# Designing a minibinder for 2-deoxy-D-gluconate 3-dehydrogenase

The target is a bacterial enzyme, 2-deoxy-D-gluconate 3-dehydrogenase. Its site is a largely hydrophobic surface of strands, flanking helices and loops. All structures and binding effects here are computed and would need experimental confirmation.

Target sequence: MVNNAGIIKRTPMIDMEVADFNAVIQVDLVAPFIVSKAVAKGMIERGGGKIINICSMMSELGRDSVSAYAAAKGGLKMLTKNMATEWAKFNIQTNGIGPGYFATSQTAPIRVDGHPFNDFIISRTPAARWGDPTDLQGAAIFLSSKASDFVNGHVLYVDGGILATIGKPSNED

Starting binder, 67 residues: SKSVEELIEEAEKQMEEDESGVIVFGGPVFIPSPPIYADDDDDDEESEKKRGLKVADKIIEYLENNQ

The predicted pose of the binder on its target:
């Protein structure tokens, strides 16, 4: 499946044009910066609020051919921390959710028995499954509610344990 | 690809049209505090759960369109 939605440009870094790199940075990093500035003004007037940035496994990990996306999502992790630092005095908490690999309609074609990427995700994930929509509910409720009033500048990864492990060879099952 | 100006216009339109205060654009989700005069029912555990479930649905929608 070719994913060319305009958020990820899949090209080896040595072959990636600067203009394509910049386009990804504009959408995935600069736009969140612009929107957050505009929304924060209203939150300050109302006496606070909560911001949840959508991060990624690529906020922490590299992957072939996604250099611009990884740079943007790494930058968004750091922007989350800086927004938390500057806006805490306004009673604004800024956090992130970093989804792992989720069962969506877009991933349905590859989530089939014998597909190499399906096998990779199952073996790489300690929970040994794709995430599903209900797996995000707890994180979203927690980070959007007063229960998280002292959680600020944190990216909560909902990944079934991917970032906690070195992984294991596929032949150890 | 969208220009920076187009992205600003989309965000401003969402902010102007969404009375719930939950804004989702290109990743960020914004949950402003209720106004001081807001109904206390808006801050109970059930209201927080409903807002959180809306946020979770928007994150999945983002993944559907951007993964």
């Amino acid at each position: 499946m070719v994913n060319n939605a305009g958020i990820i440009k899949r090209t080896p870094m040595i072959d990636m044009e600067v203009a394509d790199f910049n386009a990804v940075i504009q959408v995935d990093l600069v736009a969140p910066f612009i929107v957050s500035k505009a929304v924060a003004k209203g939150m300050i007037e109302r006496g606070g609020g909560k911001i949840i940035n959508i991060c990624s496994m690529m906020s922490e990990l590299g992957r072939d051919s996604v250099s611009a996306y990884a740079a943007a999502k790494g930058g968004l992790k750091m922007l989350t921390k800086n927004m938390a630092t500057e806006w805490a005095k306004f009673n604004i908490q800024t956090n992130g959710i970093g989804p792992g690999y989720f069962a969506t309609s877009q991933t349905a074609p590859i989530r089939v028995d014998g597909h190499p990427f399906n096998d990779f995700i199952i073996s790489r994930t300690p929970a040994a499954r794709w995430g599903d929509p209900t797996d995000l509910q707890g994180a979203a409720i927690f980070l959007s509610s007063k229960a998280s009033d002292f959680v600020n500048g944190h990216v909560l990864y909902v990944d079934g344990g991917i970032l906690a492990t070195i992984g294991k060879p596929s032949n150890e099952d | 690809s969208k220009s920076v100006e187009e992205l600003i216009e989309e965000a401003e339109k969402q902010m102007e049209e969404d009375e719930s205060g939950v804004i989702v654009f290109g990743g960020p989700v914004f949950i402003p505090s209720p106004p001081i005069y807001a109904d206390d029912d808006d801050d109970d555990e059930e209201s927080e759960k409903k807002r959180g479930l809306k946020v979770a649905d928007k994150i999945i929608e983002y993944l559907e369109n951007n993964q």

The binder's second strand pairs with the target's backbone at Lys50 and Ile52. Its first helix lies against target Ile34 to Val39, and its second runs from target Lys146 toward Gln106. Every mutation changes the binder, and each mutant is built on the running best.

## 1. Ile31→Met, Ser33→Ile, Tyr62→Asp

Binder Ile31 contacts target Lys50, Ile52 and Ser144. Ser33 hydrogen-bonds to target Gly48 and Gly49, while Tyr62 touches target Ile54 and hydrogen-bonds to Lys73.

Introduced into the starting design, these mutations produce a predicted loss in binding. No reliable pose emerges, and any of the three could be responsible.

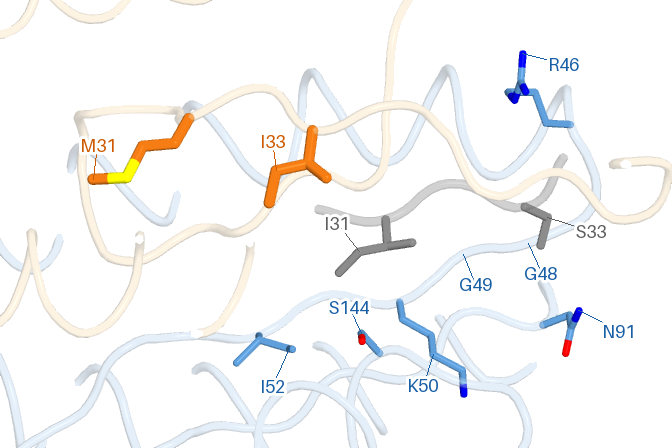
Ile31→Met and Ser33→Ile, overlaid on the earlier pose near target Gly48, Lys50 and Ile52, with old side chains gray, new ones orange and target residues blue. Only one of the repeated predictions is pictured each time, with dashes for its possible hydrogen bonds; the text goes by what most predictions agree on, which may be fewer bonds.

## 2. Ile31→Lys, Ser33→Pro, Gly52→Ala

Two of the same positions change, along with binder Gly52, which grazes target Ala140, Ile141 and Ser144.

The binder's modelled hold loosens, and its placement is uncertain. Lysine near target Lys50 may be repelled, and proline lacks a backbone hydrogen-bond donor.

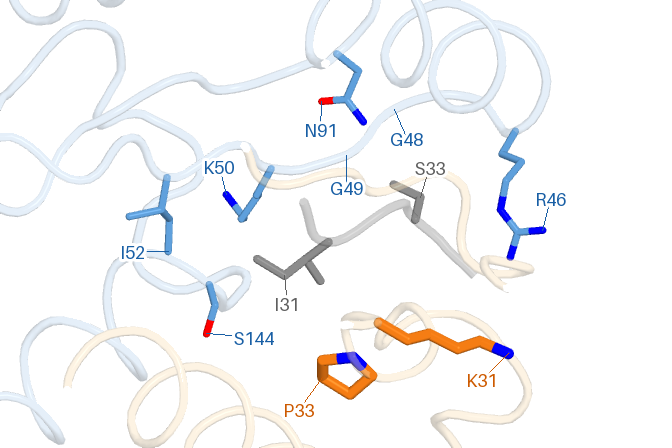
Ile31→Lys and Ser33→Pro, overlaid on the earlier pose near target Gly48, Lys50 and Ile52.

## 3. Glu48→Gln, Ile60→Trp

Binder Glu48 lies against target Ser145 and Lys146, hydrogen-bonding to the latter's backbone. Ile60 touches target Pro133 and Leu136.

The predicted outcome is a gain of affinity, and both mutations enter the running best. Gln48 keeps the old contacts, while Trp60 covers target Phe102, Ala103, Thr104 and Pro133. The broad ring plausibly helps by reaching this loop, though it is not tested alone.

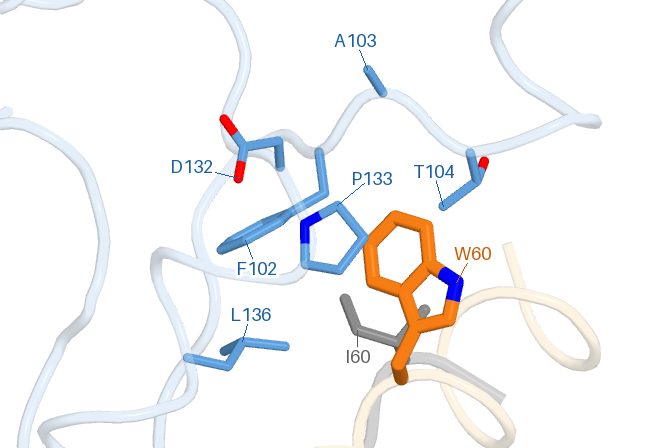
Ile60→Trp beside target Phe102, Thr104 and Pro133.

## 4. Asp18→Ser, Val29→Asp

Binder Asp18 has no lasting target contact, whereas Val29 pairs with the backbone of target Ile52.

These mutations produce a predicted loss in binding, with no dependable pose. Aspartate favors strands less than valine does and may disturb the pairing.

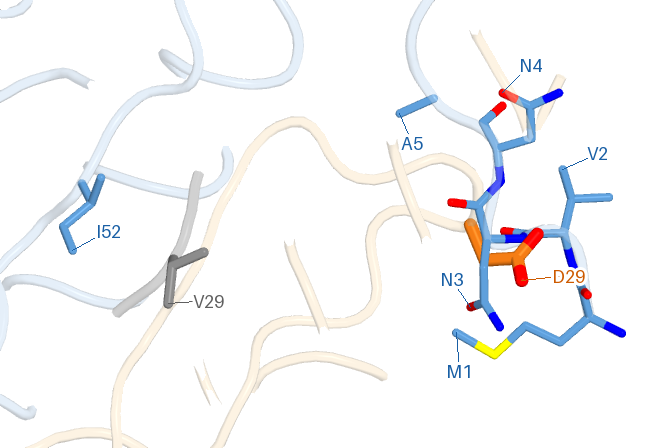
Val29→Asp, overlaid on the earlier pose near target Asn3 and Ile52.

## 5. Gly52→Val, Asn66→Asp

Binder Gly52 skims the target's Ala140 helix, and Asn66 hydrogen-bonds to target Asn4 and Gly6.

The modelled hold loosens sharply, leaving no trustworthy pose. Valine may crowd that helix, and aspartate lacks asparagine's side-chain donor.

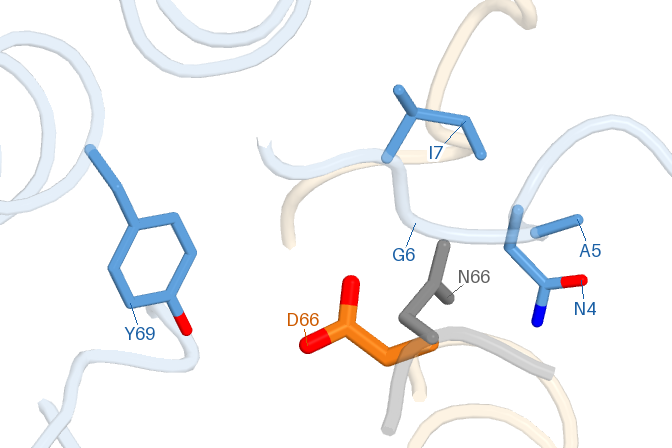
Asn66→Asp near target Asn4 and Gly6.

## 6. Phe30→Glu, Ile31→Glu

Binder Phe30 nestles among target Val35, Ser36, Val39, Met43 and Ile51, next to Ile31 on the paired strand.

The prediction is a large loss of affinity, without a settled pose. Burying two carboxylates against a mostly nonpolar surface is probably costly.

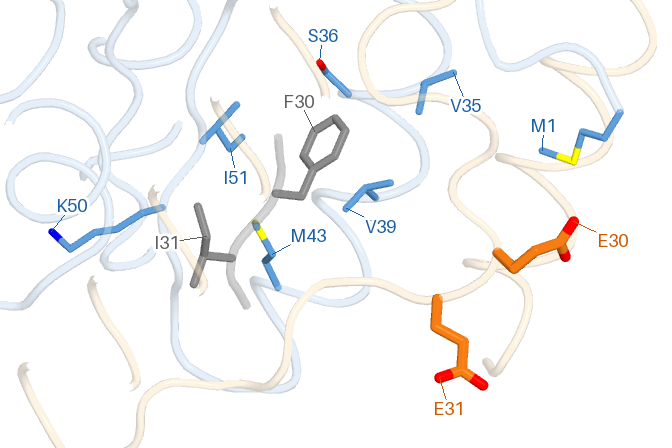
Phe30→Glu and Ile31→Glu, overlaid on the earlier pose near target Val39, Met43 and Lys50.

## 7. Val4→Pro, Pro32→Gly, Trp60→Thr

Binder Val4 touches target Ile34, binder Pro32 meets target Met43 and Arg46, and Trp60 covers the target's Phe102 loop.

Together they produce a predicted loss in binding. Pro4 still touches Ile34, but Gly32 only brushes target Met1 and Val2, and Thr60 retains just Pro133. Binder Ile31 also leaves target Ile52, and Ser33 loses its backbone pairing with target Gly48. Reduced packing and a floppier strand are likely causes.

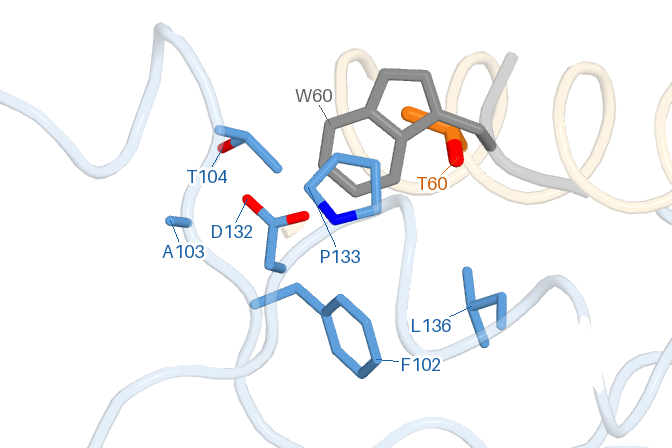
Trp60→Thr beside target Phe102, Thr104 and Pro133.

## 8. Ile8→Leu, Gly52→Met

Binder Ile8 rests on target Ile34, while Gly52 faces target Ala140 and Ile141.

The computed hold loosens greatly, and the pose is unresolved. Since the leucine swap is conservative, methionine's bulk is the likelier cause.

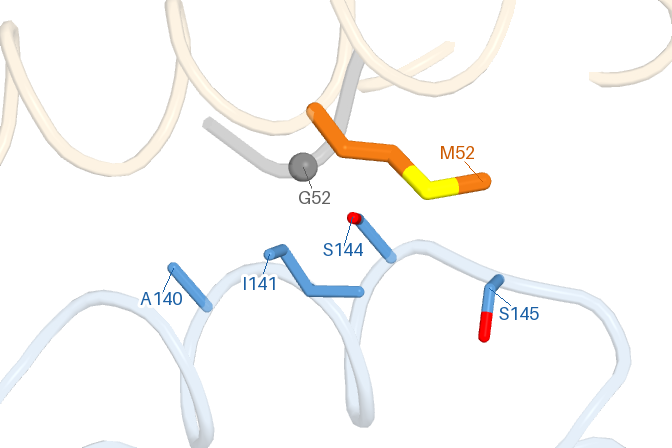
Gly52→Met near target Ala140, Ile141 and Ser144.

## 9. Phe25→Trp, Gln48→Trp

Binder Phe25 touches target Val35, and Gln48 sits against target Ser145 and Lys146.

A large loss of affinity is predicted, with no convincing placement. Either bulky ring might fit poorly.

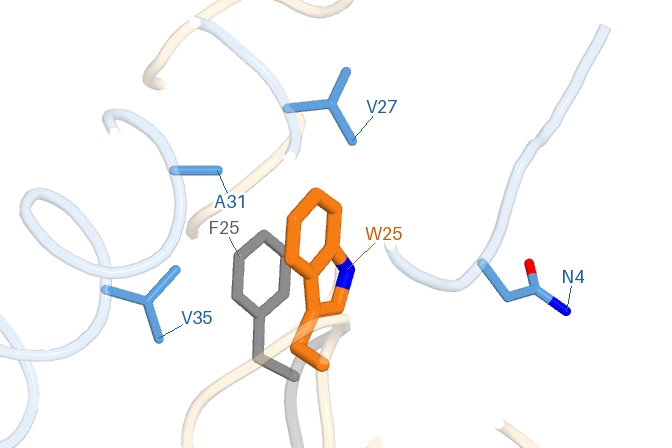
Phe25→Trp near target Ala31 and Val35.

## 10. Lys58→Phe

Binder Lys58, on the second helix, makes no consistent target contact.

This mutation produces a predicted gain in binding and joins the running best. Phe58 lies against target Asn4 and Ile54, suggesting that the ring covers previously unused surface. Binder Met15 also gains target Met43 and Arg46, and binder Asn66 reaches target Ile8.

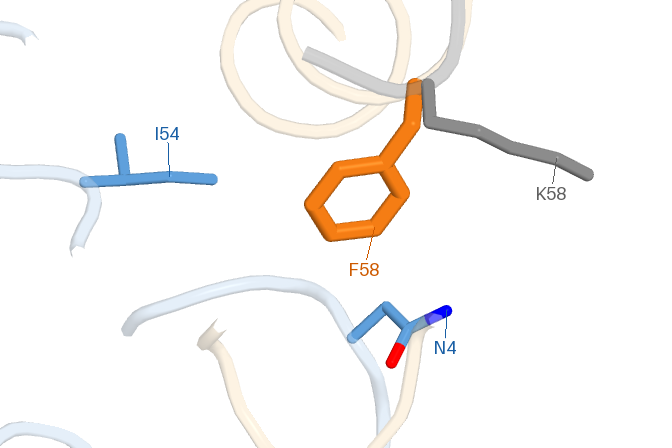
Lys58→Phe beside target Asn4 and Ile54.

## 11. Pro32→Met, Gly52→Asn

Binder Pro32 contacts target Met43 and Arg46, and Gly52 lightly touches the target's Ala140 helix.

The modelled hold loosens markedly, with no reliable pose. Alanine, valine, methionine and asparagine at binder position 52 all accompany losses. This suggests there is little room, although each comes with other mutations.

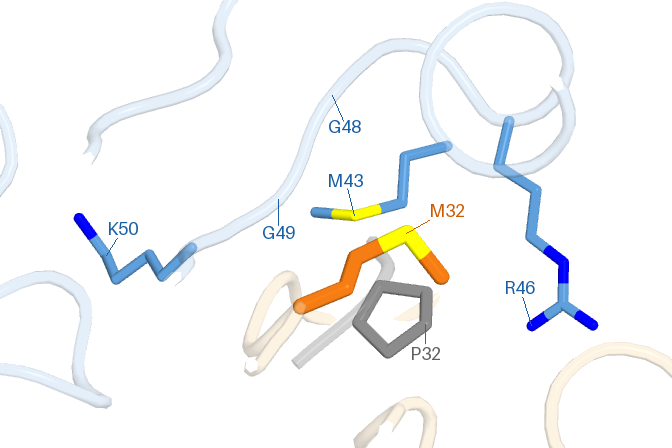
Pro32→Met, overlaid on the earlier pose near target Met43 and Arg46.

## 12. Phe25→Met, Ile31→Leu

Binder Phe25 rests on target Val35, while Ile31 pairs with target Lys50 and touches Ile52 and Ser144.

The predicted outcome is a large loss of affinity. The pose shifts: Met25 touches target Val35 and Val39 and pairs with Ile52 and Ile54, while Leu31 loses steady contact. Binder Met15 trades target Gly42 and Met43 for Val39. The altered strand pairing apparently suits the site less well.

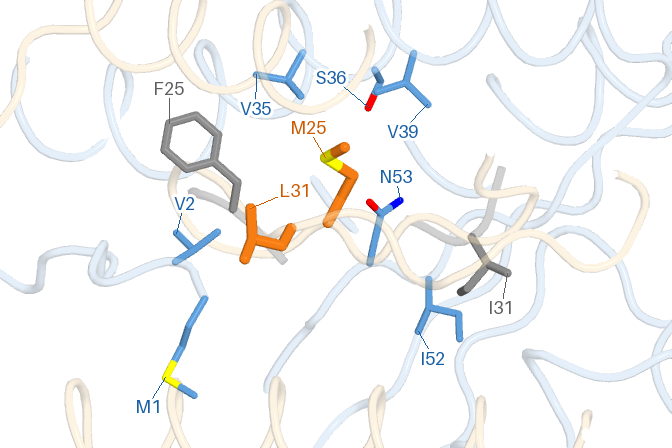
Phe25→Met and Ile31→Leu near target Val35, Val39 and Ile52, with the old binder overlaid on the new pose.

## 13. Val4→Ile, Pro34→Ala, Glu64→Tyr

Binder Val4 meets target Ile34, and Pro34 grazes target Arg46. Glu64 touches target Thr104 and hydrogen-bonds to Ser105.

These mutations produce a large predicted loss in binding, and the pose is uncertain. Tyrosine may be unable to replace glutamate's hydrogen bonds, but its effect is not isolated.

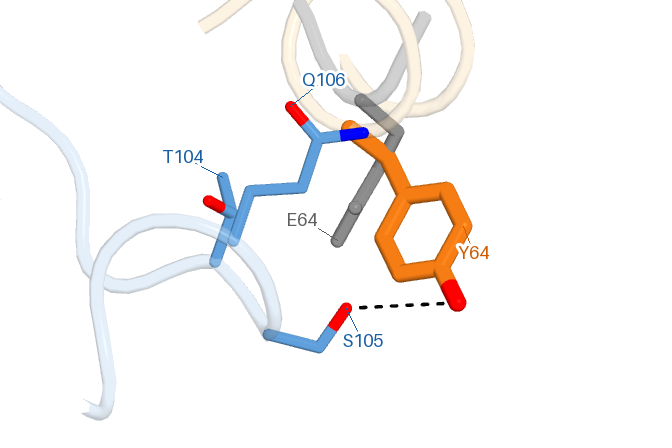
Glu64→Tyr near target Thr104, Ser105 and Gln106.

## 14. Val4→Pro, Gly26→Glu

Binder Val4 contacts target Ile34, while Gly26 only brushes target Val2, Asn4, Ala31, Pro32 and Val35.

The modelled hold tightens, and both mutations are carried forward. Pro4 keeps its contact, and Glu26 settles against target Ala31 and Val35, probably through its nonpolar stem. Binder Leu7, Ile8 and Pro28 gain contacts on that same target helix, while Asn65 leaves target Ala5. Better helix coverage may explain the gain.

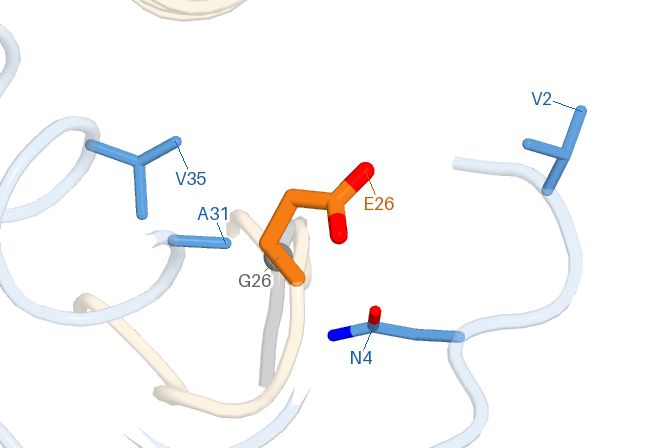
Gly26→Glu beside target Ala31 and Val35.

## 15. Phe25→Leu

Binder Phe25 lies against target Val35.

A large loss of affinity is predicted. Leu25 still touches Val35, but binder Ala11, Met15 and Ser33 lose target Val35, Met43 and Arg46, respectively. In this setting, the ring may support neighboring contacts.

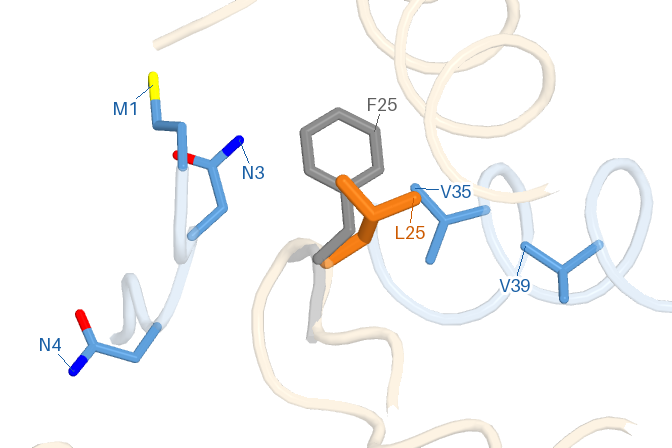
Phe25→Leu near target Val35 and Val39.

## 16. Phe25→Leu, Pro28→Val, Ile31→Val

Binder Phe25 touches target Val35, Pro28 touches target Pro32 and Val35, and Ile31 contacts target Lys50, Ile52 and Ser144.

Together these mutations produce a predicted gain in binding, and all are kept. Leu25 retains target Val35, Val28 retains target Pro32, and Val31 keeps only its backbone pairing with target Lys50. New backbone hydrogen bonds link binder Gly27 to target Ile54 and binder Phe58 to target Asn4.

Because Phe25→Leu alone is unfavorable, one or both valines must compensate. Valine suits strands, and replacing proline may allow the pairing to extend.

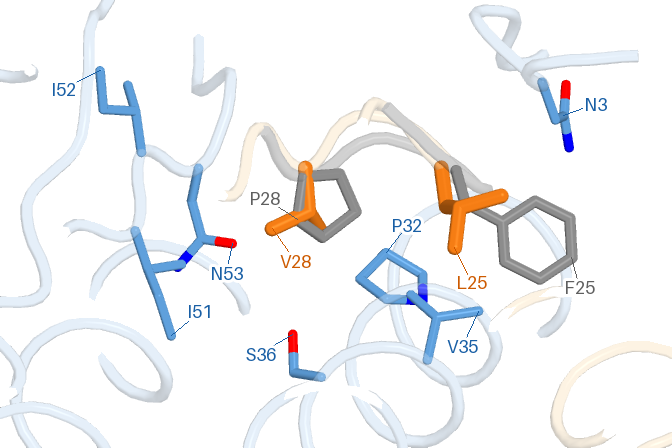
Pro28→Val and Phe25→Leu near target Pro32, Val35 and Ile52.

## What this target wants

Mutant 16 is the overall best, with a confidently modelled interface and far stronger predicted binding than the start.

Final binder: SKSPEELIEEAEKQMEEDESGVIVLEGVVFVPSPPIYADDDDDDEESQKKRGLKVADFIWEYLENNQ

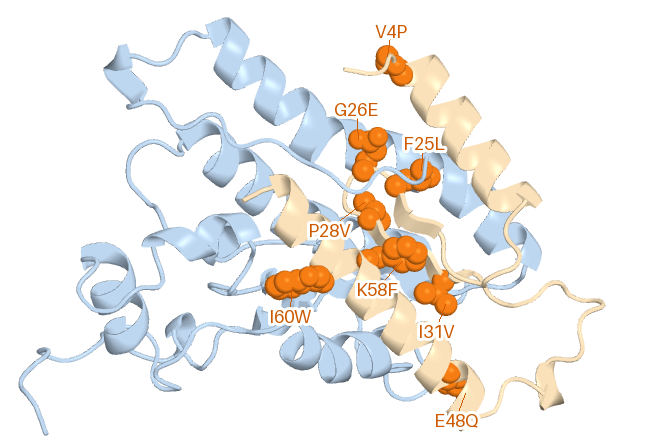
The final complex, with the target pale blue, the binder pale orange and side chains changed from the start as orange spheres.

The predictions favor a binder strand whose residues 27, 29, 31 and 33 pair with target Ile54, Ile52, Lys50 and Gly48. Valines at binder positions 28, 29 and 31 suit this strand, with Phe30 on the hydrophobic patch and Pro32 against target Met43. Nonpolar residues on the first helix cover target Ile34 to Met43, joined by Glu26. Leucine at binder position 25 is favored only alongside the valine mutations.

On the binder's second helix, the predictions favor Trp60 against the target's Phe102 loop, and Phe58, although its side-chain packing does not persist in the final model. Tyr62, Glu64 and Asn66 supply hydrogen bonds to target Lys73, Ser105 and Gly6.

They disfavor charges at binder positions 29 to 31, replacing Pro32 or Ser33, and any side chain at Gly52. These warnings come from combined mutations, so each remains an inference.